Designing a minibinder against ribosomal protein L7ae

The binder covered a surface of the 50S ribosomal protein L7ae from Bacillota where a short strand runs into a lysine-bearing helix, beside a loop of mostly nonpolar residues and one glutamate. Nothing was measured at the bench: all structures and outcomes came from a model that predicts structure.

Target sequence: MTGGRDGATIPECAQSQDPPDLAAIERCFRAARRKTVGTKQTLKAIKNESPRLVLVAEDADPQVVRPILELCRERRLAVVRVASMLELGRCCGIEVGAATASVIG

Starting binder, 92 residues: MKTLRFYIQTTLETIKKMAKDDDVDAHVAGNRVQLIFDAPYNVPSGAYNLKTGELVISVLFEDTEERYKIAKKDGEDIIKKFGLKVKKVEVQ

Here is the predicted structure of the unmutated complex.
């Protein structure tokens, strides 16, 4: 196994964001002019708009988030993991949980 | 920050139709179906109570007249898109 693509090319932000600063994420999300919340919306943004940051909840269904993570790796997009869907929803200013979200600009 | 809330009595069939829409993300959490909508300016969300049939659509906005009008338009566009009948509107 080469392992190089997965082991050597893991997005830098995924390695540098431990533990995540939830207050900073919330401020970033509030300041963004363009953003998505929800997996369908975030997937479209990854395909079409090259988000500056993608957020993923650790307790989300892996089958729901795996396509997001794979695309983020391929496109070298910054990924931050948040402990739960509830925490992610709160960072995004909504009253429900979210599995993924993104900040575009 | 304030929250604009639209209260809607509706059916699970309507919720299922909304959940299939490409611009709606939905998941089940306990006794609720939680929804996240796509909108131009805000991120509207919804919570549908499976026991009571009540859907609450919520839009968080900065407390200025300009931001309120934008939040209201985003919420009303969703209500119009899905043909929902609003029984009450609140700002909290």

The binder's sheet lay across the target's Val37, Ile94, Val96 and Ala98, while its residues 19 to 25 ran along the target's Gly38 to Lys44. Each variant carried mutations in the binder and was compared with the incumbent, the best design up to that point.

The first variant combined Ile36 to Ala with Leu60 to Gln and came out far behind in the prediction. Ile36, on the binder's third strand, had nestled among the target's Val37, Ile94, Val96 and Ala98; of these, alanine reached only Val37. Gln60, on the fifth strand, still met the target's Gly93. Lost nonpolar packing was a plausible cause, though the mutations were not separated.

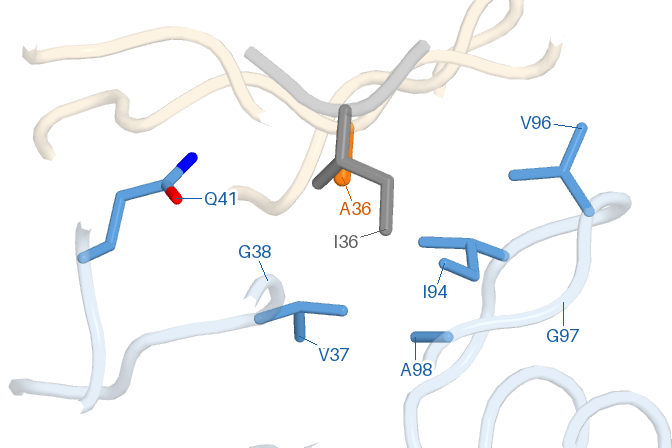
Ile36 to Ala near the target's Val37, Ile94, Val96 and Ala98, with the old side chain gray, the new one orange and target residues blue. Each close-up shows one of several predicted models, with close polar atoms joined by dashes; the text follows the consensus of the predictions, so the two can differ.

Arg5 to Gln, on the first strand, was predicted to be neutral. The salt bridge to the target's Glu95 disappeared, as did the hydrogen bond from binder Ser58, but binder Thr3 and Ser45 picked up contacts with that glutamate, perhaps compensating. The incumbent stayed.

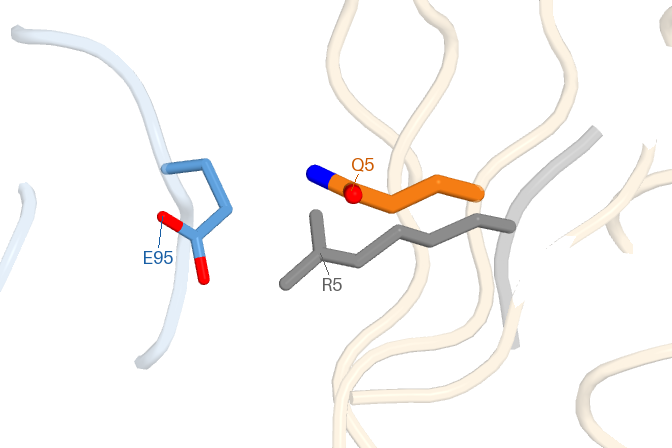
Arg5 to Gln beside the target's Glu95.

Lys20 to Glu together with Ser58 to Pro was predicted to be highly damaging. Position 20, in the first helix, only grazed the target's Lys40 with either side chain. Proline rested against the target's Glu95 without serine's hydrogen bond, and binder Val43 and Leu60 lost their packing. Proline lacks a backbone NH and may have distorted the fifth strand, but the charge reversal could also have contributed.

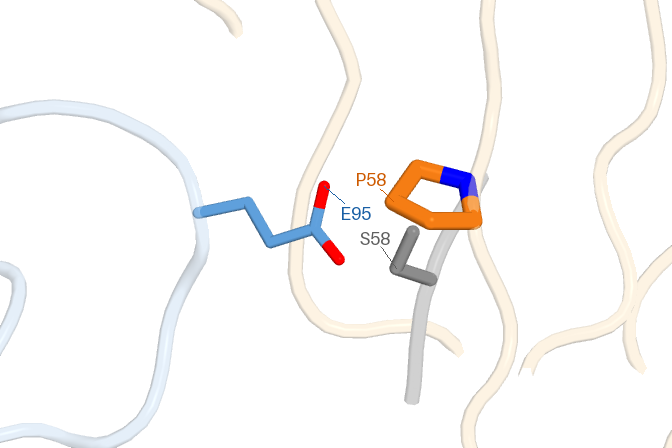
Ser58 to Pro beside the target's Glu95.

With Asp22 to Trp, predicted affinity was lower. This loop aspartate had lain at the margin of the target's Lys40 and Lys44, and tryptophan leaned against Lys44. That contact may have been a poor exchange for a negative charge near the lysines.

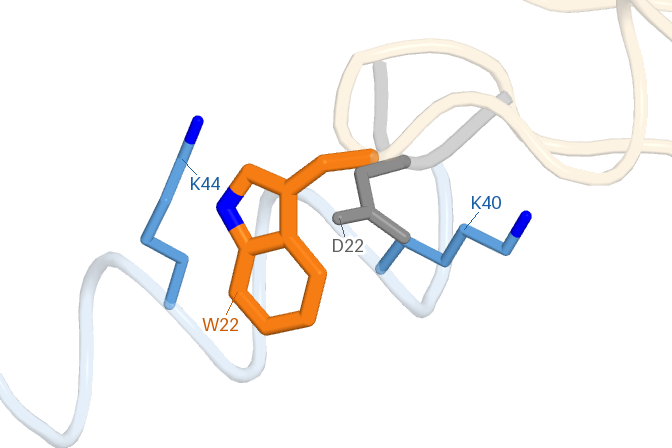
Asp22 to Trp near the target's Lys40 and Lys44.

Ile36 to Gln was expected to hurt badly. Glutamine kept the backbone hydrogen bond to the target's Gln41 and added a bond to the Gly97 backbone, but left Ile94 and Val96. A polar amide apparently could not replace hydrocarbon in this greasy patch.

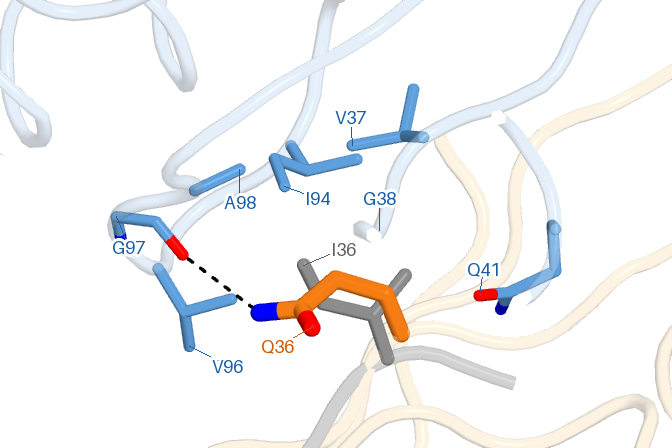
Ile36 to Gln among the target's Val37, Ile94, Val96, Gly97 and Ala98.

Pairing Leu35 to Ile with Ile36 to His proved strongly deleterious in the prediction. Position 35 remained peripheral to the target's Val96. Histidine behaved like glutamine, bonding to the target's Gly97 backbone while giving up Ile94 and Val96, which suggested a similar problem without isolating it.

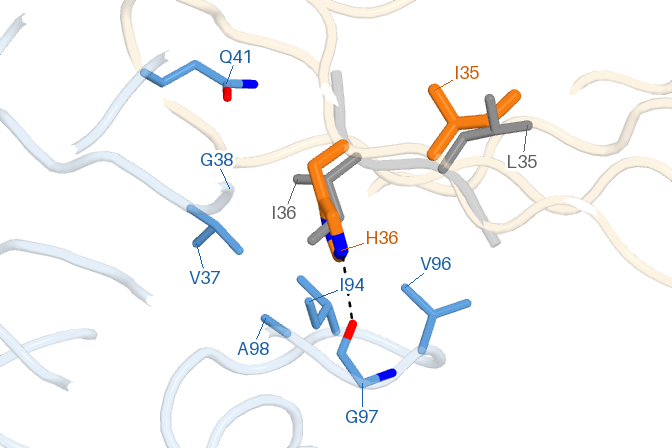
Ile36 to His and Leu35 to Ile, with the target's Val37, Ile94, Val96 and Gly97.

Asp23 to Asn came out ahead in the prediction and became the incumbent. The loop aspartate had formed a salt bridge with the target's Lys44. Asparagine, which both donates and accepts hydrogen bonds, engaged the target's Gln41 and Lys44, while binder Asp22 took over the salt bridge and Asp25 settled against the target's Lys40. The gain probably came from this richer network.

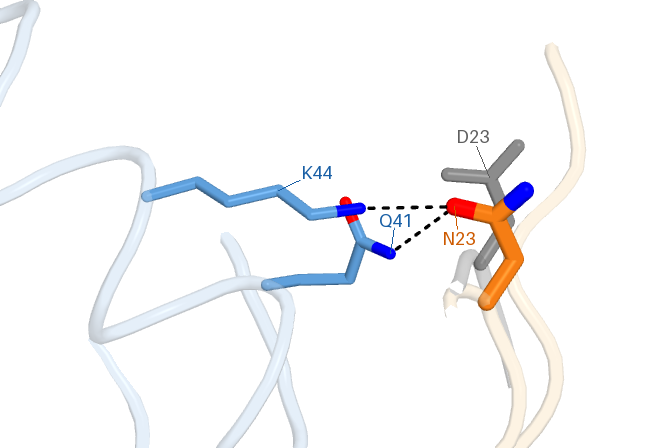
Asp23 to Asn with the target's Gln41 and Lys44.

Ala19 to Asp, in the first helix, was predicted to be tolerated, with no real gain, and was not kept. It preserved the backbone hydrogen bond to the target's Lys40 and added a salt bridge to it. Ion pairs compete with water, which may explain the lack of benefit.

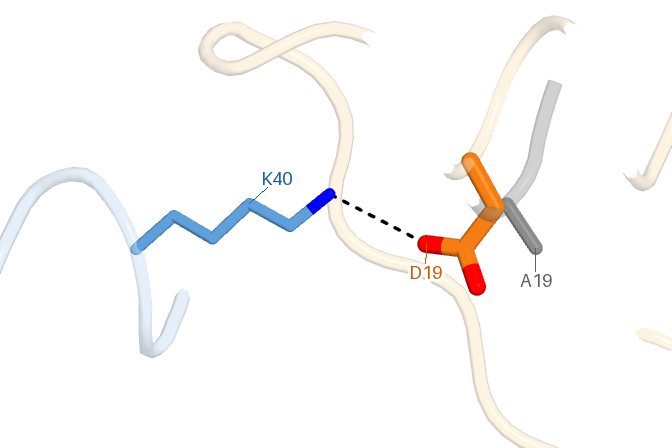
Ala19 to Asp beside the target's Lys40.

For Ile36 to Leu with Leu60 to Ile, predicted affinity was much lower. Leucine touched the target's Gly38 and Val96 but lost Ile94, and binder Asp22 lost its bonds to the target's Lys44. Position 60, which in the incumbent lay against the target's Glu95, now only skimmed Gly93 and Ile94. Both mutations merely moved a branch point, so shape seemed to matter at one or both sites.

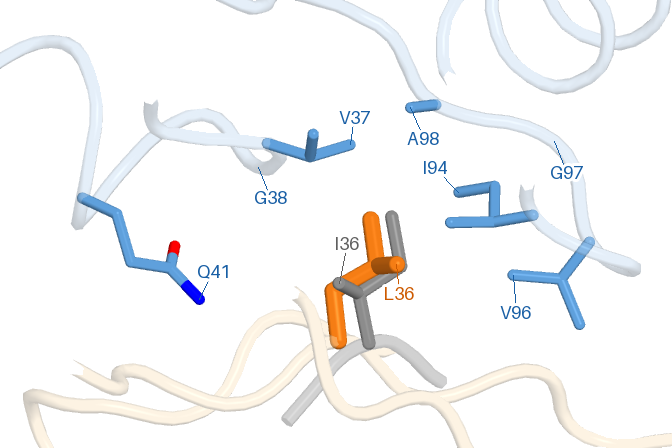
Ile36 to Leu among the target's Val37, Gly38, Ile94, Val96 and Ala98.

Gly46 to Phe, on the fourth strand, fell far behind in the prediction. Both residues made only glancing contact with the target's Val96, so the contacts did not explain the result. The ring may have strained the binder's own fold.

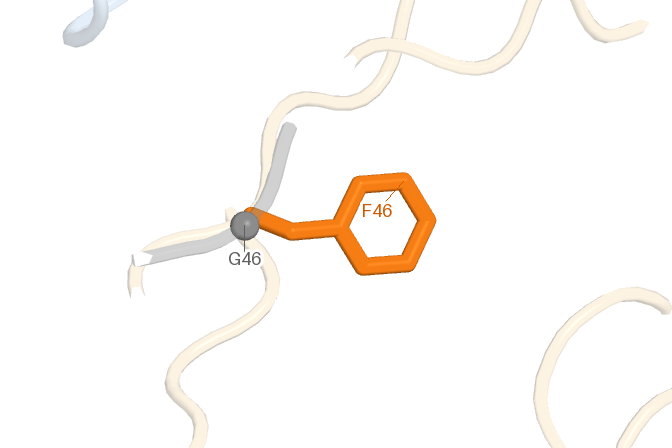
Gly46 to Phe, with no target residue close enough to be drawn.

Asp21 to Tyr plus Val43 to Met, both in loops, was expected to hurt. Tyrosine kept the backbone hydrogen bond to the target's Lys40. Methionine stayed on the target's Val37 but traded Ile94 for Phe29, and binder Asn23 lost its hydrogen bonds. Either mutation could have been responsible.

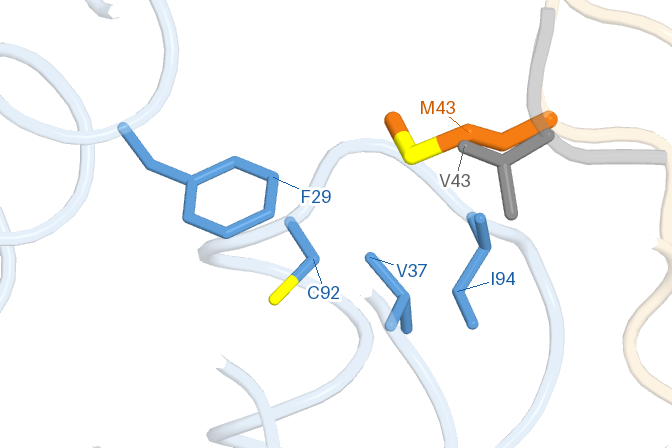
Val43 to Met near the target's Phe29, Val37 and Ile94.

Asp22 to Tyr was predicted to be severely damaging. Aspartate had held the target's Lys44 through a salt bridge and a backbone hydrogen bond, whereas tyrosine found no lasting partner. Binder Asp21 and Asn23 lost their hydrogen bonds too. As with tryptophan, an aromatic ring seemed ill suited to this charged edge.

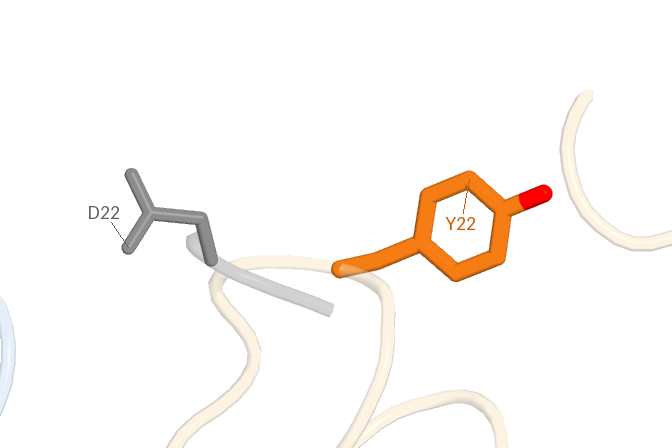
Asp22 to Tyr, with the old binder superimposed on the new pose and no target residue near enough to be drawn.

His27 to Thr with Ile36 to Tyr lowered predicted affinity sharply. Histidine, on the second strand, had lain against the target's Met85 and Gly97, and the shorter threonine kept neither contact. Tyrosine spread across the nonpolar patch and bonded to the target's Gly97 backbone, but binder Asn23 lost its hydrogen bonds.

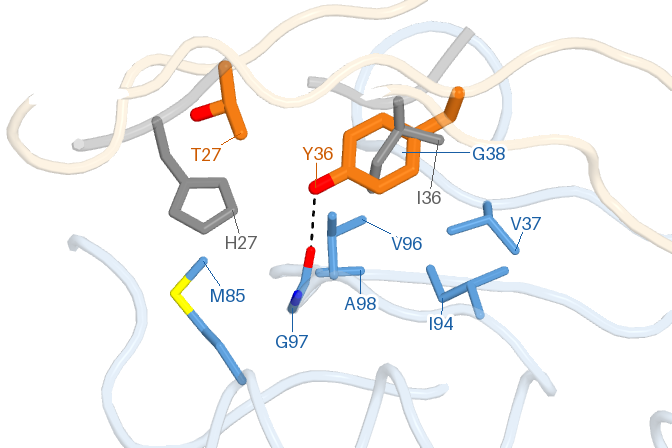
Ile36 to Tyr and His27 to Thr, with the target's Val37, Met85, Ile94, Val96 and Gly97.

Ile36 to Tyr alone also came out far behind in the prediction, so this mutation sufficed for a large loss. The ring touched more of the target than isoleucine had, yet binder Asp22 lost its salt bridge, Asn23 its bond to the target's Gln41, and Asp25 its packing against the target's Thr39. The bulk probably shifted the binder out of its fit.

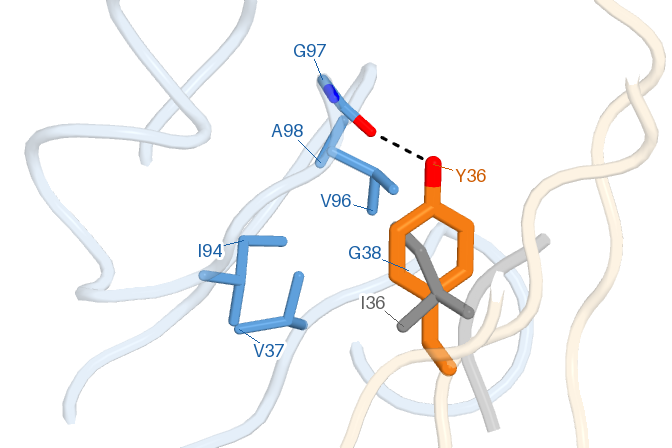
Ile36 to Tyr among the target's Val37, Gly38, Ile94, Val96, Gly97 and Ala98.

Asp25 to Glu combined with Leu60 to Ile was predicted to be deleterious. On the second strand, glutamate retained aspartate's hydrogen bonds to the backbone of the target's Thr39 and Lys40 but no longer nestled against Lys40. Ile60 met the target's Ile94 as well as Glu95, and binder Asn23 released the target's Lys44. The longer acid may have fitted less snugly, though its effect was not isolated.

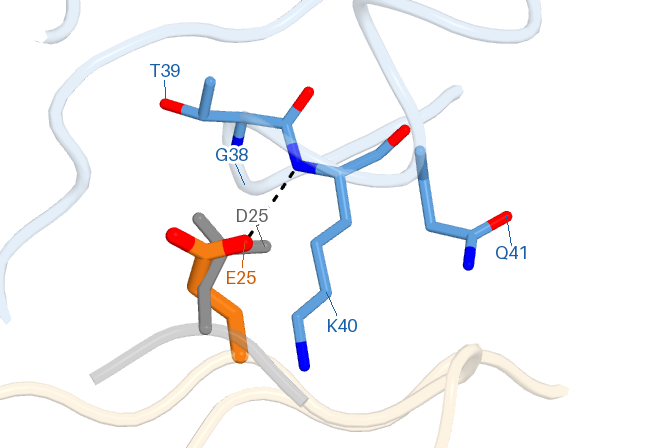
Asp25 to Glu with the target's Gly38, Thr39, Lys40 and Gln41.

Asp25 to Leu was expected to hurt greatly, and the model could not place this binder reliably. Aspartate had bonded to the backbone at the start of the target's helix, where free NH groups typically welcome a carboxylate. Leucine's side chain cannot accept hydrogen bonds, a likely but unconfirmed explanation.

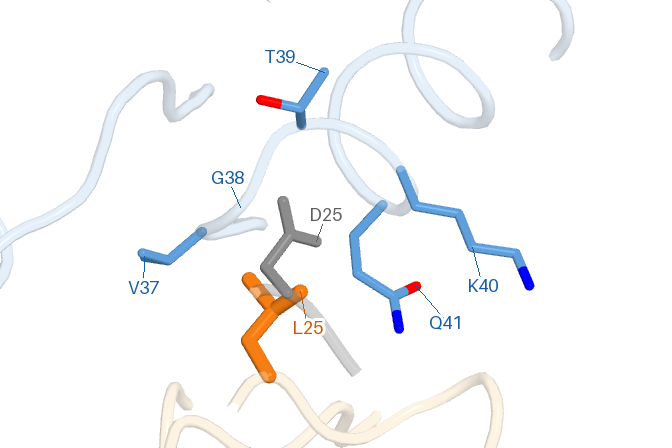
Asp25 to Leu near the target's Gly38, Thr39 and Lys40.

Gln34 to Glu with Leu60 to Arg was predicted to be advantageous and replaced the incumbent. On the third strand, glutamate kept glutamine's contact with the target's Val96 and its hydrogen bond to the Gly97 backbone. Arginine left the target's Glu95 and only brushed Gly93, and binder Ser58 lost its bond to Glu95. These contacts did not account for the gain, and neither mutation could be credited alone.

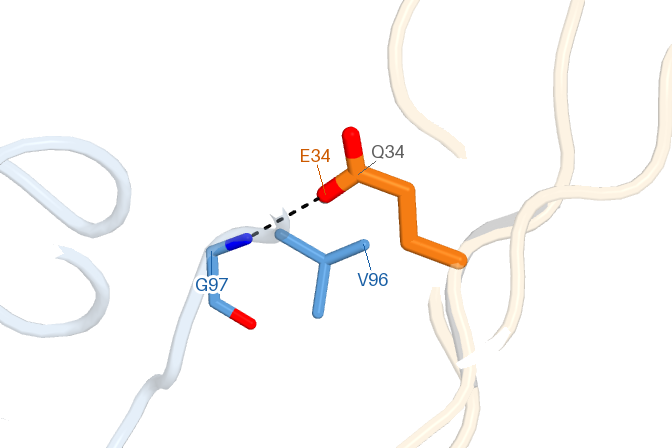
Gln34 to Glu with the target's Val96 and Gly97.

This was the best design overall, carrying Asp23 to Asn, Gln34 to Glu and Leu60 to Arg. It came out far ahead of the start in the prediction, with a confidently modelled interface.

Final binder: MKTLRFYIQTTLETIKKMAKDDNVDAHVAGNRVELIFDAPYNVPSGAYNLKTGELVISVRFEDTEERYKIAKKDGEDIIKKFGLKVKKVEVQ

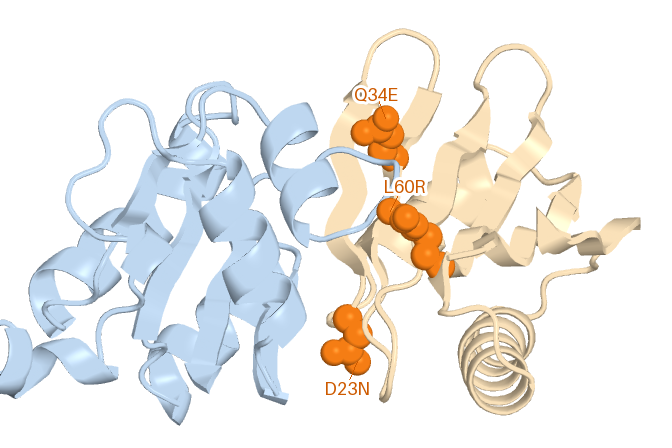
The final complex, with the target pale blue, the binder pale orange and the side chains that differ from the start as orange spheres.

For this target, the predictions favored a closely fitted nonpolar center beside a polar network. At the center, binder Ile36 met the target's Val37, Ile94 and Ala98, flanked by binder Val43 and His27; every variant with a smaller, polar, aromatic or differently branched residue at 36 fared far worse. Along the target's helix, they favored short polar side chains: Asp25 for the Thr39 and Lys40 backbone, Asn23 for Gln41 and Lys44, and Asp22 for Lys44. Binder Glu34, bonded to the target's Gly97, and Arg60 were favored as a pair, whereas salt bridges from binder positions 5 and 19 made little difference. The predictions argued against aromatics at binder positions 22 and 46, leucine at 25 and, less certainly, proline at 58, and against adding contacts at the expense of the existing fit.